# An antibody Fv against thioredoxin

The target is thioredoxin from an unclassified Nitrospirota: MKFFEILKKNAGANGKSNEITIINVDDHTFRTEVVQSDLPVLAYLWAEWCPSCIRQSKVIDEIAGTVSQKMRIVKINVDQSRQIVQLYSIRSIPTILLIRNGLELKRMVGCKSKRAIIKIVKQSLPVINFSATPALEDQLP

The starting Fv, with VH and VL each numbered sequentially: VH: EVQLQQSGAELVKPGASVKLSCTASGFTITDYAMHWVKQRPEKGLEWIGRIYPRVGNIKYDPKFQDKATITADTSSNTAYLQLSSLTSEDTAVYYCAGGDSYSIAYWGQGTTLTVSS VL: DIQMTQSPASLSASVGETVTITCRASGNLDDQLAWYQQKQGKSPQLLVYNVDNLADGVPSRFSGSGSGTQYSLKINSLQPEDFGSYYCQHGGIFTSTFGGGTKLEIK

All structures and binding changes here are computed predictions, and none has been confirmed by measurement.

## The aromatic contacts and the CDR3 loops

Suppose we introduce VH Tyr102→Phe/VL Phe94→Tyr. What happens to binding? It is predicted to weaken, so the starting design remains our working design. VL Tyr94 gains a hydrogen bond to the backbone of target Val78, but VH Phe102, lacking a hydroxyl, loses the one to the backbone of target Ile93. The lost bond may matter more.

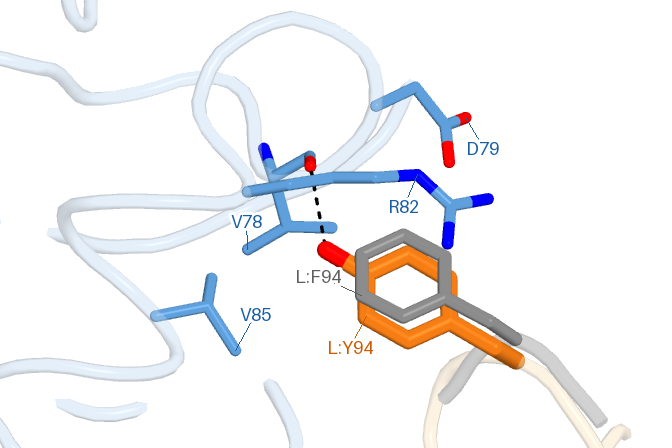
VL Phe94→Tyr near target Val78, Arg82 and Val85, with the old side chain gray, the new one orange and the target blue. Dashes in these pictures mark polar contacts in a single prediction; the text follows the consensus of the predictions, so the two can differ.

How would you characterise VH Tyr52→Trp/VL Gln32→Lys? Favourable: predicted binding improves, and this becomes the working design. The larger VH ring still meets target Trp49 and now reaches Pro51, while VL Lys32 turns a glancing contact with target Ser92 into a closer one. Either could contribute.

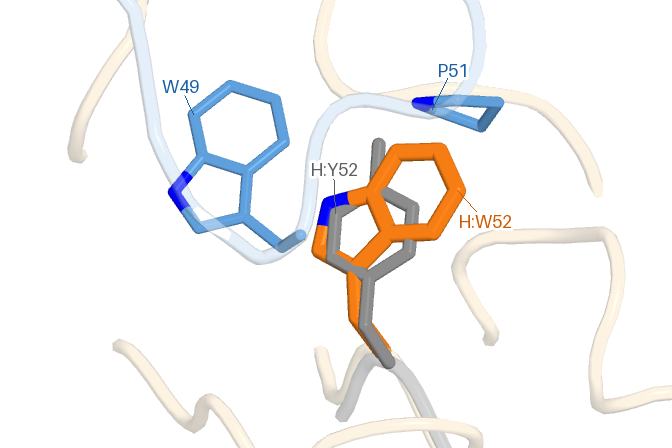
VH Tyr52→Trp beside target Trp49 and Pro51.

What should we expect from VH Ser101→Trp/VL Ile93→Pro? A large predicted loss, with no reliable binding pose. VH Ser101 lay against target Trp49, and VL Ile93 spanned target Trp49, Val78 and the Ile90–Ile93 loop. Proline may disrupt that central contact, or tryptophan may crowd its neighbours.

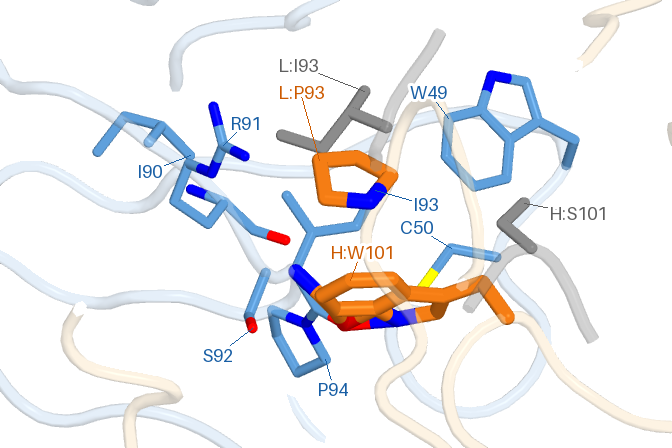
VL Ile93→Pro/VH Ser101→Trp near target Trp49 and Ile90–Pro94.

Does VL Gly91→Asp/Phe94→Arg cost us anything? Yes, predicted binding falls sharply, and the pose becomes uncertain. VL Phe94 rested on target Val78, Arg82 and Val85, where arginine would bring positive charge to two valines and another arginine. Aspartate also adds bulk where glycine only grazed target Arg91.

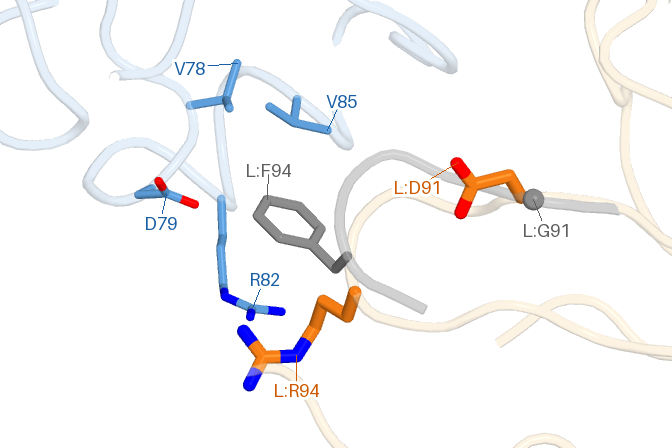
VL Phe94→Arg/Gly91→Asp laid onto the earlier pose, near target Val78, Arg82 and Val85.

## Around target Trp49 and Arg91

Briefly, VH Ser101→Ile/VL Leu29→Arg and binding? Severely impaired in the prediction, with no dependable pose. Branched isoleucine may fit poorly where serine met target Trp49. VL Leu29 hardly reached target Arg91, so it may instead support its own loop, a job ill suited to arginine.

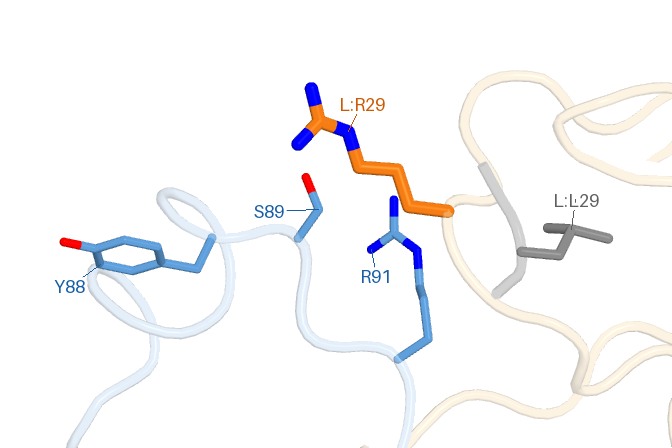
VL Leu29→Arg laid onto the earlier pose, near target Ser89 and Arg91.

Suppose we try VH Asn57→Ile/VL Asp30→Trp. What follows? Binding is predicted to weaken greatly, and no pose is convincing. VH Asn57 touched target Trp49 and hydrogen-bonded to Asp79, while VL Asp30 sat against target Arg91. Hydrophobic replacements plausibly suit these polar surroundings badly.

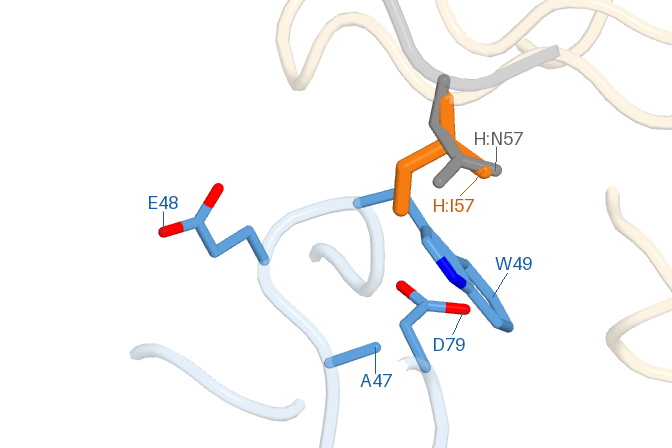
VH Asn57→Ile laid onto the earlier pose, near target Trp49 and Asp79.

How should we describe VL Gly91→Asn/Phe94→Leu? Strongly unfavourable for predicted binding, again without a trustworthy pose. Leucine stays hydrophobic but lacks the flat ring that covered target Val78, Arg82 and Val85. The VL glycine is also replaced, so we cannot separate the two effects.

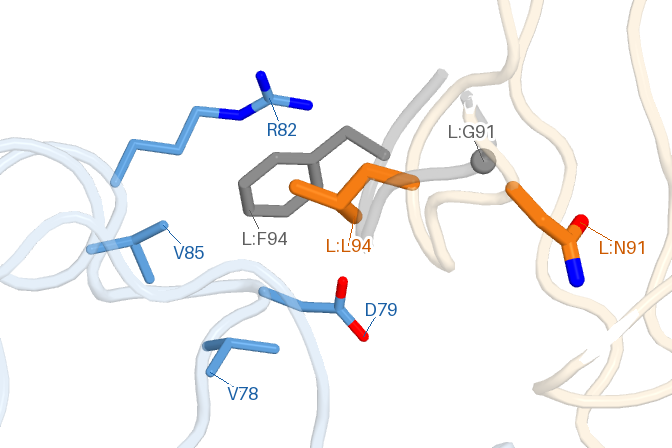
VL Phe94→Leu/Gly91→Asn laid onto the earlier pose, near target Val78, Arg82 and Val85.

What is the expected effect of VL Gly91→Ser/Gly92→Arg? Much weaker binding. Both glycines only brushed target Arg91, and VL Arg92 now presses a like charge against it. The pose shifts: VL Ile93 leaves target Ile90 and Arg91, and VH Val55 leaves target Glu48. Repulsion and lost backbone freedom are both possible causes.

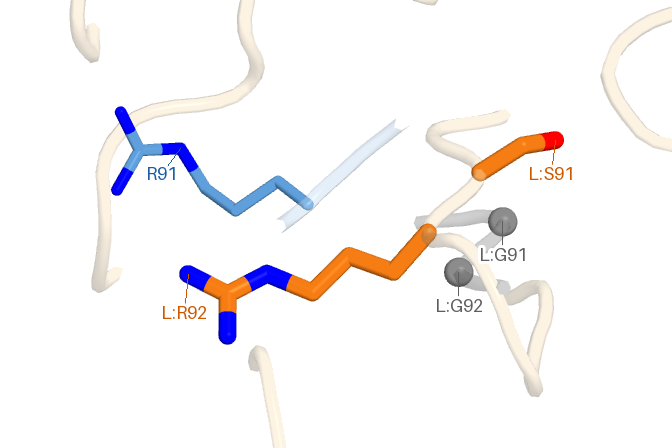
VL Gly92→Arg/Gly91→Ser beside target Arg91.

Is there a price for VH Arg50→Leu/Tyr102→Gly? Yes, a steep predicted one, and the Fv cannot be placed with confidence. Glycine removes both the ring against target Ser92 and the hydroxyl bonded to target Ile93. VH Arg50 scarcely touched target Trp49, though it may have a structural role.

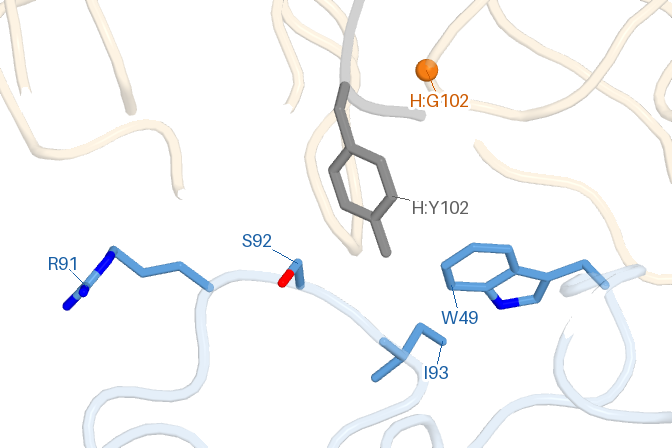
VH Tyr102→Gly near target Ser92 and Ile93.

In short, what do VH Asn57→Asp/VL Ser96→Leu do? They improve predicted binding and enter the working design. The contacts do not explain why. VH Asp57 stays against target Trp49 but trades a hydrogen bond to Asp79 for a like-charge approach, and VL position 96 has no lasting target contact before or after.

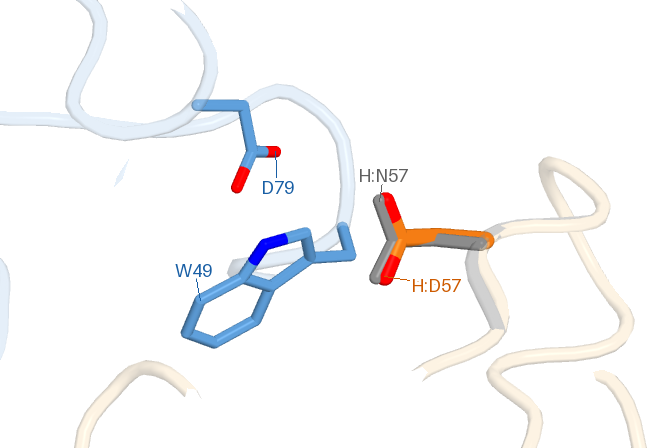
VH Asn57→Asp beside target Trp49 and Asp79.

Suppose we make VH Trp52→Val/Pro53→Thr/Ser101→His/VL Asn28→Arg. What then? Binding is predicted to improve, and all four are carried forward. VH Val52 gives up target Pro51 but, like VH His101, still meets target Trp49. VH Thr53 has no steady contact, and VL Arg28 keeps its backbone hydrogen bond to target Arg91.

Elsewhere, VL Asp30 gains hydrogen bonds to the side chain and backbone of target Ser92. VH Lys59 reaches target Trp49 as VL Ile93 leaves it, and VH Arg54 loses its bond to target Glu48. The benefit may come from this resettling, but no single change can be credited.

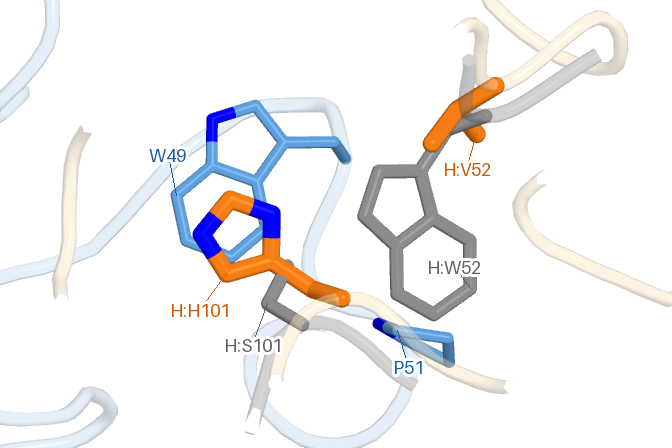
VH Trp52→Val/Ser101→His beside target Trp49 and Pro51.

## The VL loops and their VH neighbours

How would you judge VH Asp57→Thr/VL Gly27→Ser/Arg28→Trp/Asp30→Glu? Very unfavourable for predicted binding. Some details look attractive: VH Thr57 removes the like charge near target Asp79, and VL Ser27 and Trp28 add contact with target Arg91. But the longer VL Glu30 loses the bond to the backbone of target Ser92, and VH Lys59 leaves target Trp49, which may outweigh those gains.

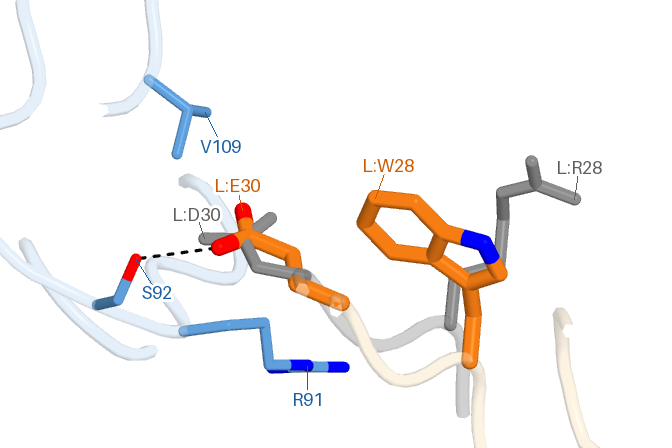
VL Asp30→Glu/Arg28→Trp near target Arg91, Ser92 and Val109.

What do we expect of VH Tyr102→Asn/VL Phe94→Trp? A marked drop in predicted binding. VL Trp94 keeps the old contacts and adds a hydrogen bond to target Asp79. VH Asn102, however, no longer holds target Ser92 or Ile93, suggesting that a short polar side chain cannot replace tyrosine's reach.

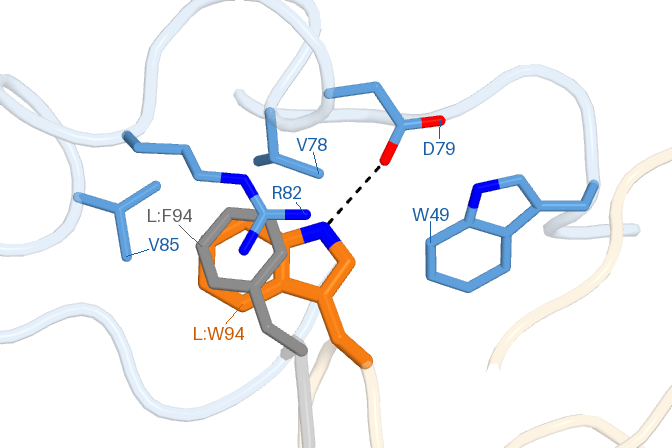
VL Phe94→Trp near target Val78, Asp79, Arg82 and Val85.

Do VH Lys59→Tyr/Tyr102→Ile/VL Asp30→His/Phe94→Val cost us binding? Yes, heavily in the prediction, and no clear pose emerges. Together they remove the salt bridge to target Asp79, the hydroxyl bonded to Ile93, the carboxylate at Ser92 and the ring over Val78. Any of these could matter.

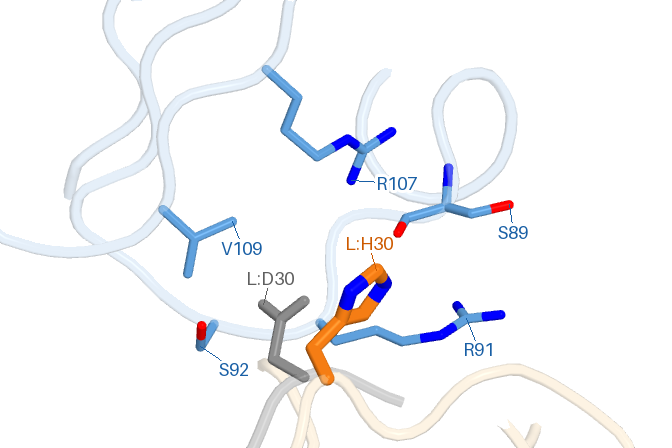
VL Asp30→His laid onto the earlier pose, near target Arg91, Ser92 and Val109.

Briefly, VL Arg28→Asn/Leu29→Ile/Asp30→Glu/Phe94→Tyr? Predicted binding is greatly impaired. VL Asn28 keeps the backbone bond to target Arg91, while VL Ile29 loses its faint contact. VL Tyr94 bonds to target Val78, and VL Glu30 gains a salt bridge to target Arg107. Yet glutamate again misses the backbone of target Ser92, and VL Ile93 leaves target Ile93, so added bonds apparently do not ensure a better fit.

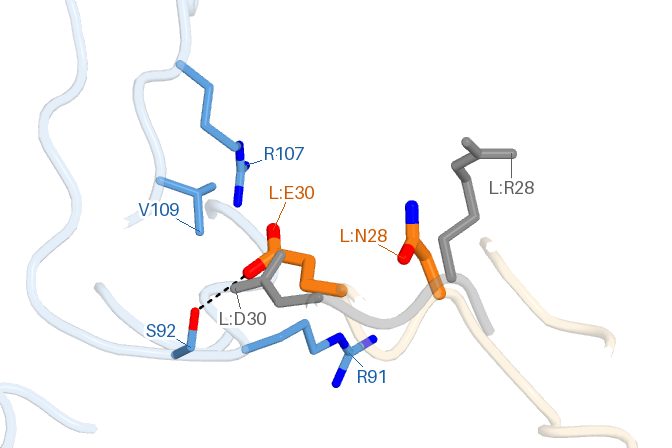
VL Asp30→Glu/Arg28→Asn near target Arg91, Ser92 and Arg107, with the old binder laid onto the new pose.

Suppose we introduce VL Leu29→Ala/Gly92→Ser. What happens? Predicted binding weakens considerably. Both positions only skimmed target Arg91. VL Ile93 gains a backbone bond to that arginine, while VL Asp30 loses its close fit against target Ser92. These modest differences explain little, and altered loop shape is only a guess.

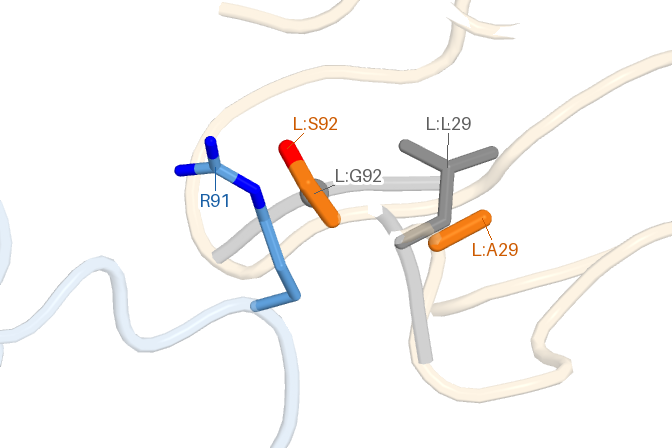
VL Gly92→Ser/Leu29→Ala beside target Arg91.

How would you characterise VH Val55→Ile/VL Asp30→Ser? Strongly unfavourable for predicted binding. VH Ile55 still touches target Glu48 and Trp49, but VL Ser30 loses target Ser92 and Val109, keeping only Arg91. The pose shifts, and VH Val52, Asp57 and Lys59 all leave target Trp49. Either the shorter serine or the bulkier isoleucine could cause this.

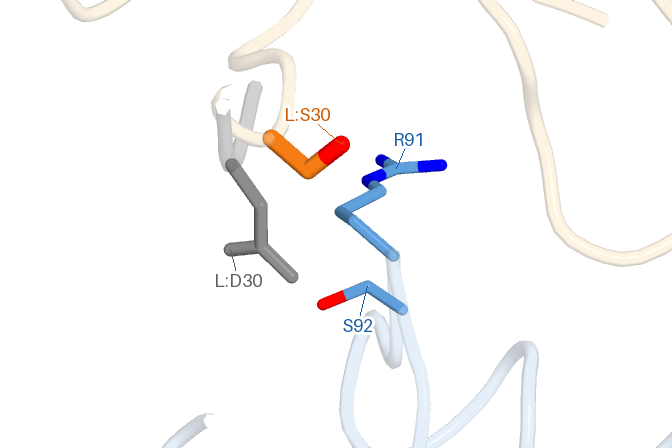
VL Asp30→Ser near target Arg91 and Ser92, with the old binder laid onto the new pose.

## What this thioredoxin asks of a binder

The best design carries VH Tyr52→Val/Pro53→Thr/Asn57→Asp/Ser101→His and VL Asn28→Arg/Gln32→Lys/Ser96→Leu. It is predicted to bind far better than the start, with a confidently modelled interface.

Its sequence is: VH: EVQLQQSGAELVKPGASVKLSCTASGFTITDYAMHWVKQRPEKGLEWIGRIVTRVGDIKYDPKFQDKATITADTSSNTAYLQLSSLTSEDTAVYYCAGGDHYSIAYWGQGTTLTVSS VL: DIQMTQSPASLSASVGETVTITCRASGRLDDKLAWYQQKQGKSPQLLVYNVDNLADGVPSRFSGSGSGTQYSLKINSLQPEDFGSYYCQHGGIFTLTFGGGTKLEIK

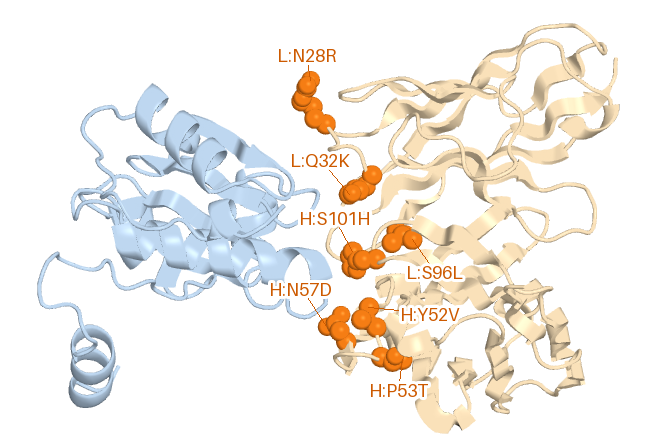
The final complex, with the target pale blue, the binder pale orange and side chains that differ from the start as orange spheres.

The predictions favor surrounding target Trp49 with VH Val52, Val55, Asp57, His101 and Lys59, the last also forming a salt bridge to target Asp79. A large aromatic at VH 52 is not essential.

Along the target's Ile90–Ile93 loop, they favor hydrophobic VL Ile93 amid well-placed polar groups: the hydroxyl of VH Tyr102, the short carboxylate of VL Asp30 and the backbone of VL Arg28, with VL Lys32 alongside. Over target Val78, Arg82 and Val85, they favor the plain aromatic ring of VL Phe94.

They disfavor replacing VL Leu29, Gly91 or Gly92, placing arginine at VL 92 against target Arg91, and giving up hydrogen bonds to the backbone of target Ser92 and Ile93 for new ones elsewhere. Because every design combined changes, these preferences remain inferences.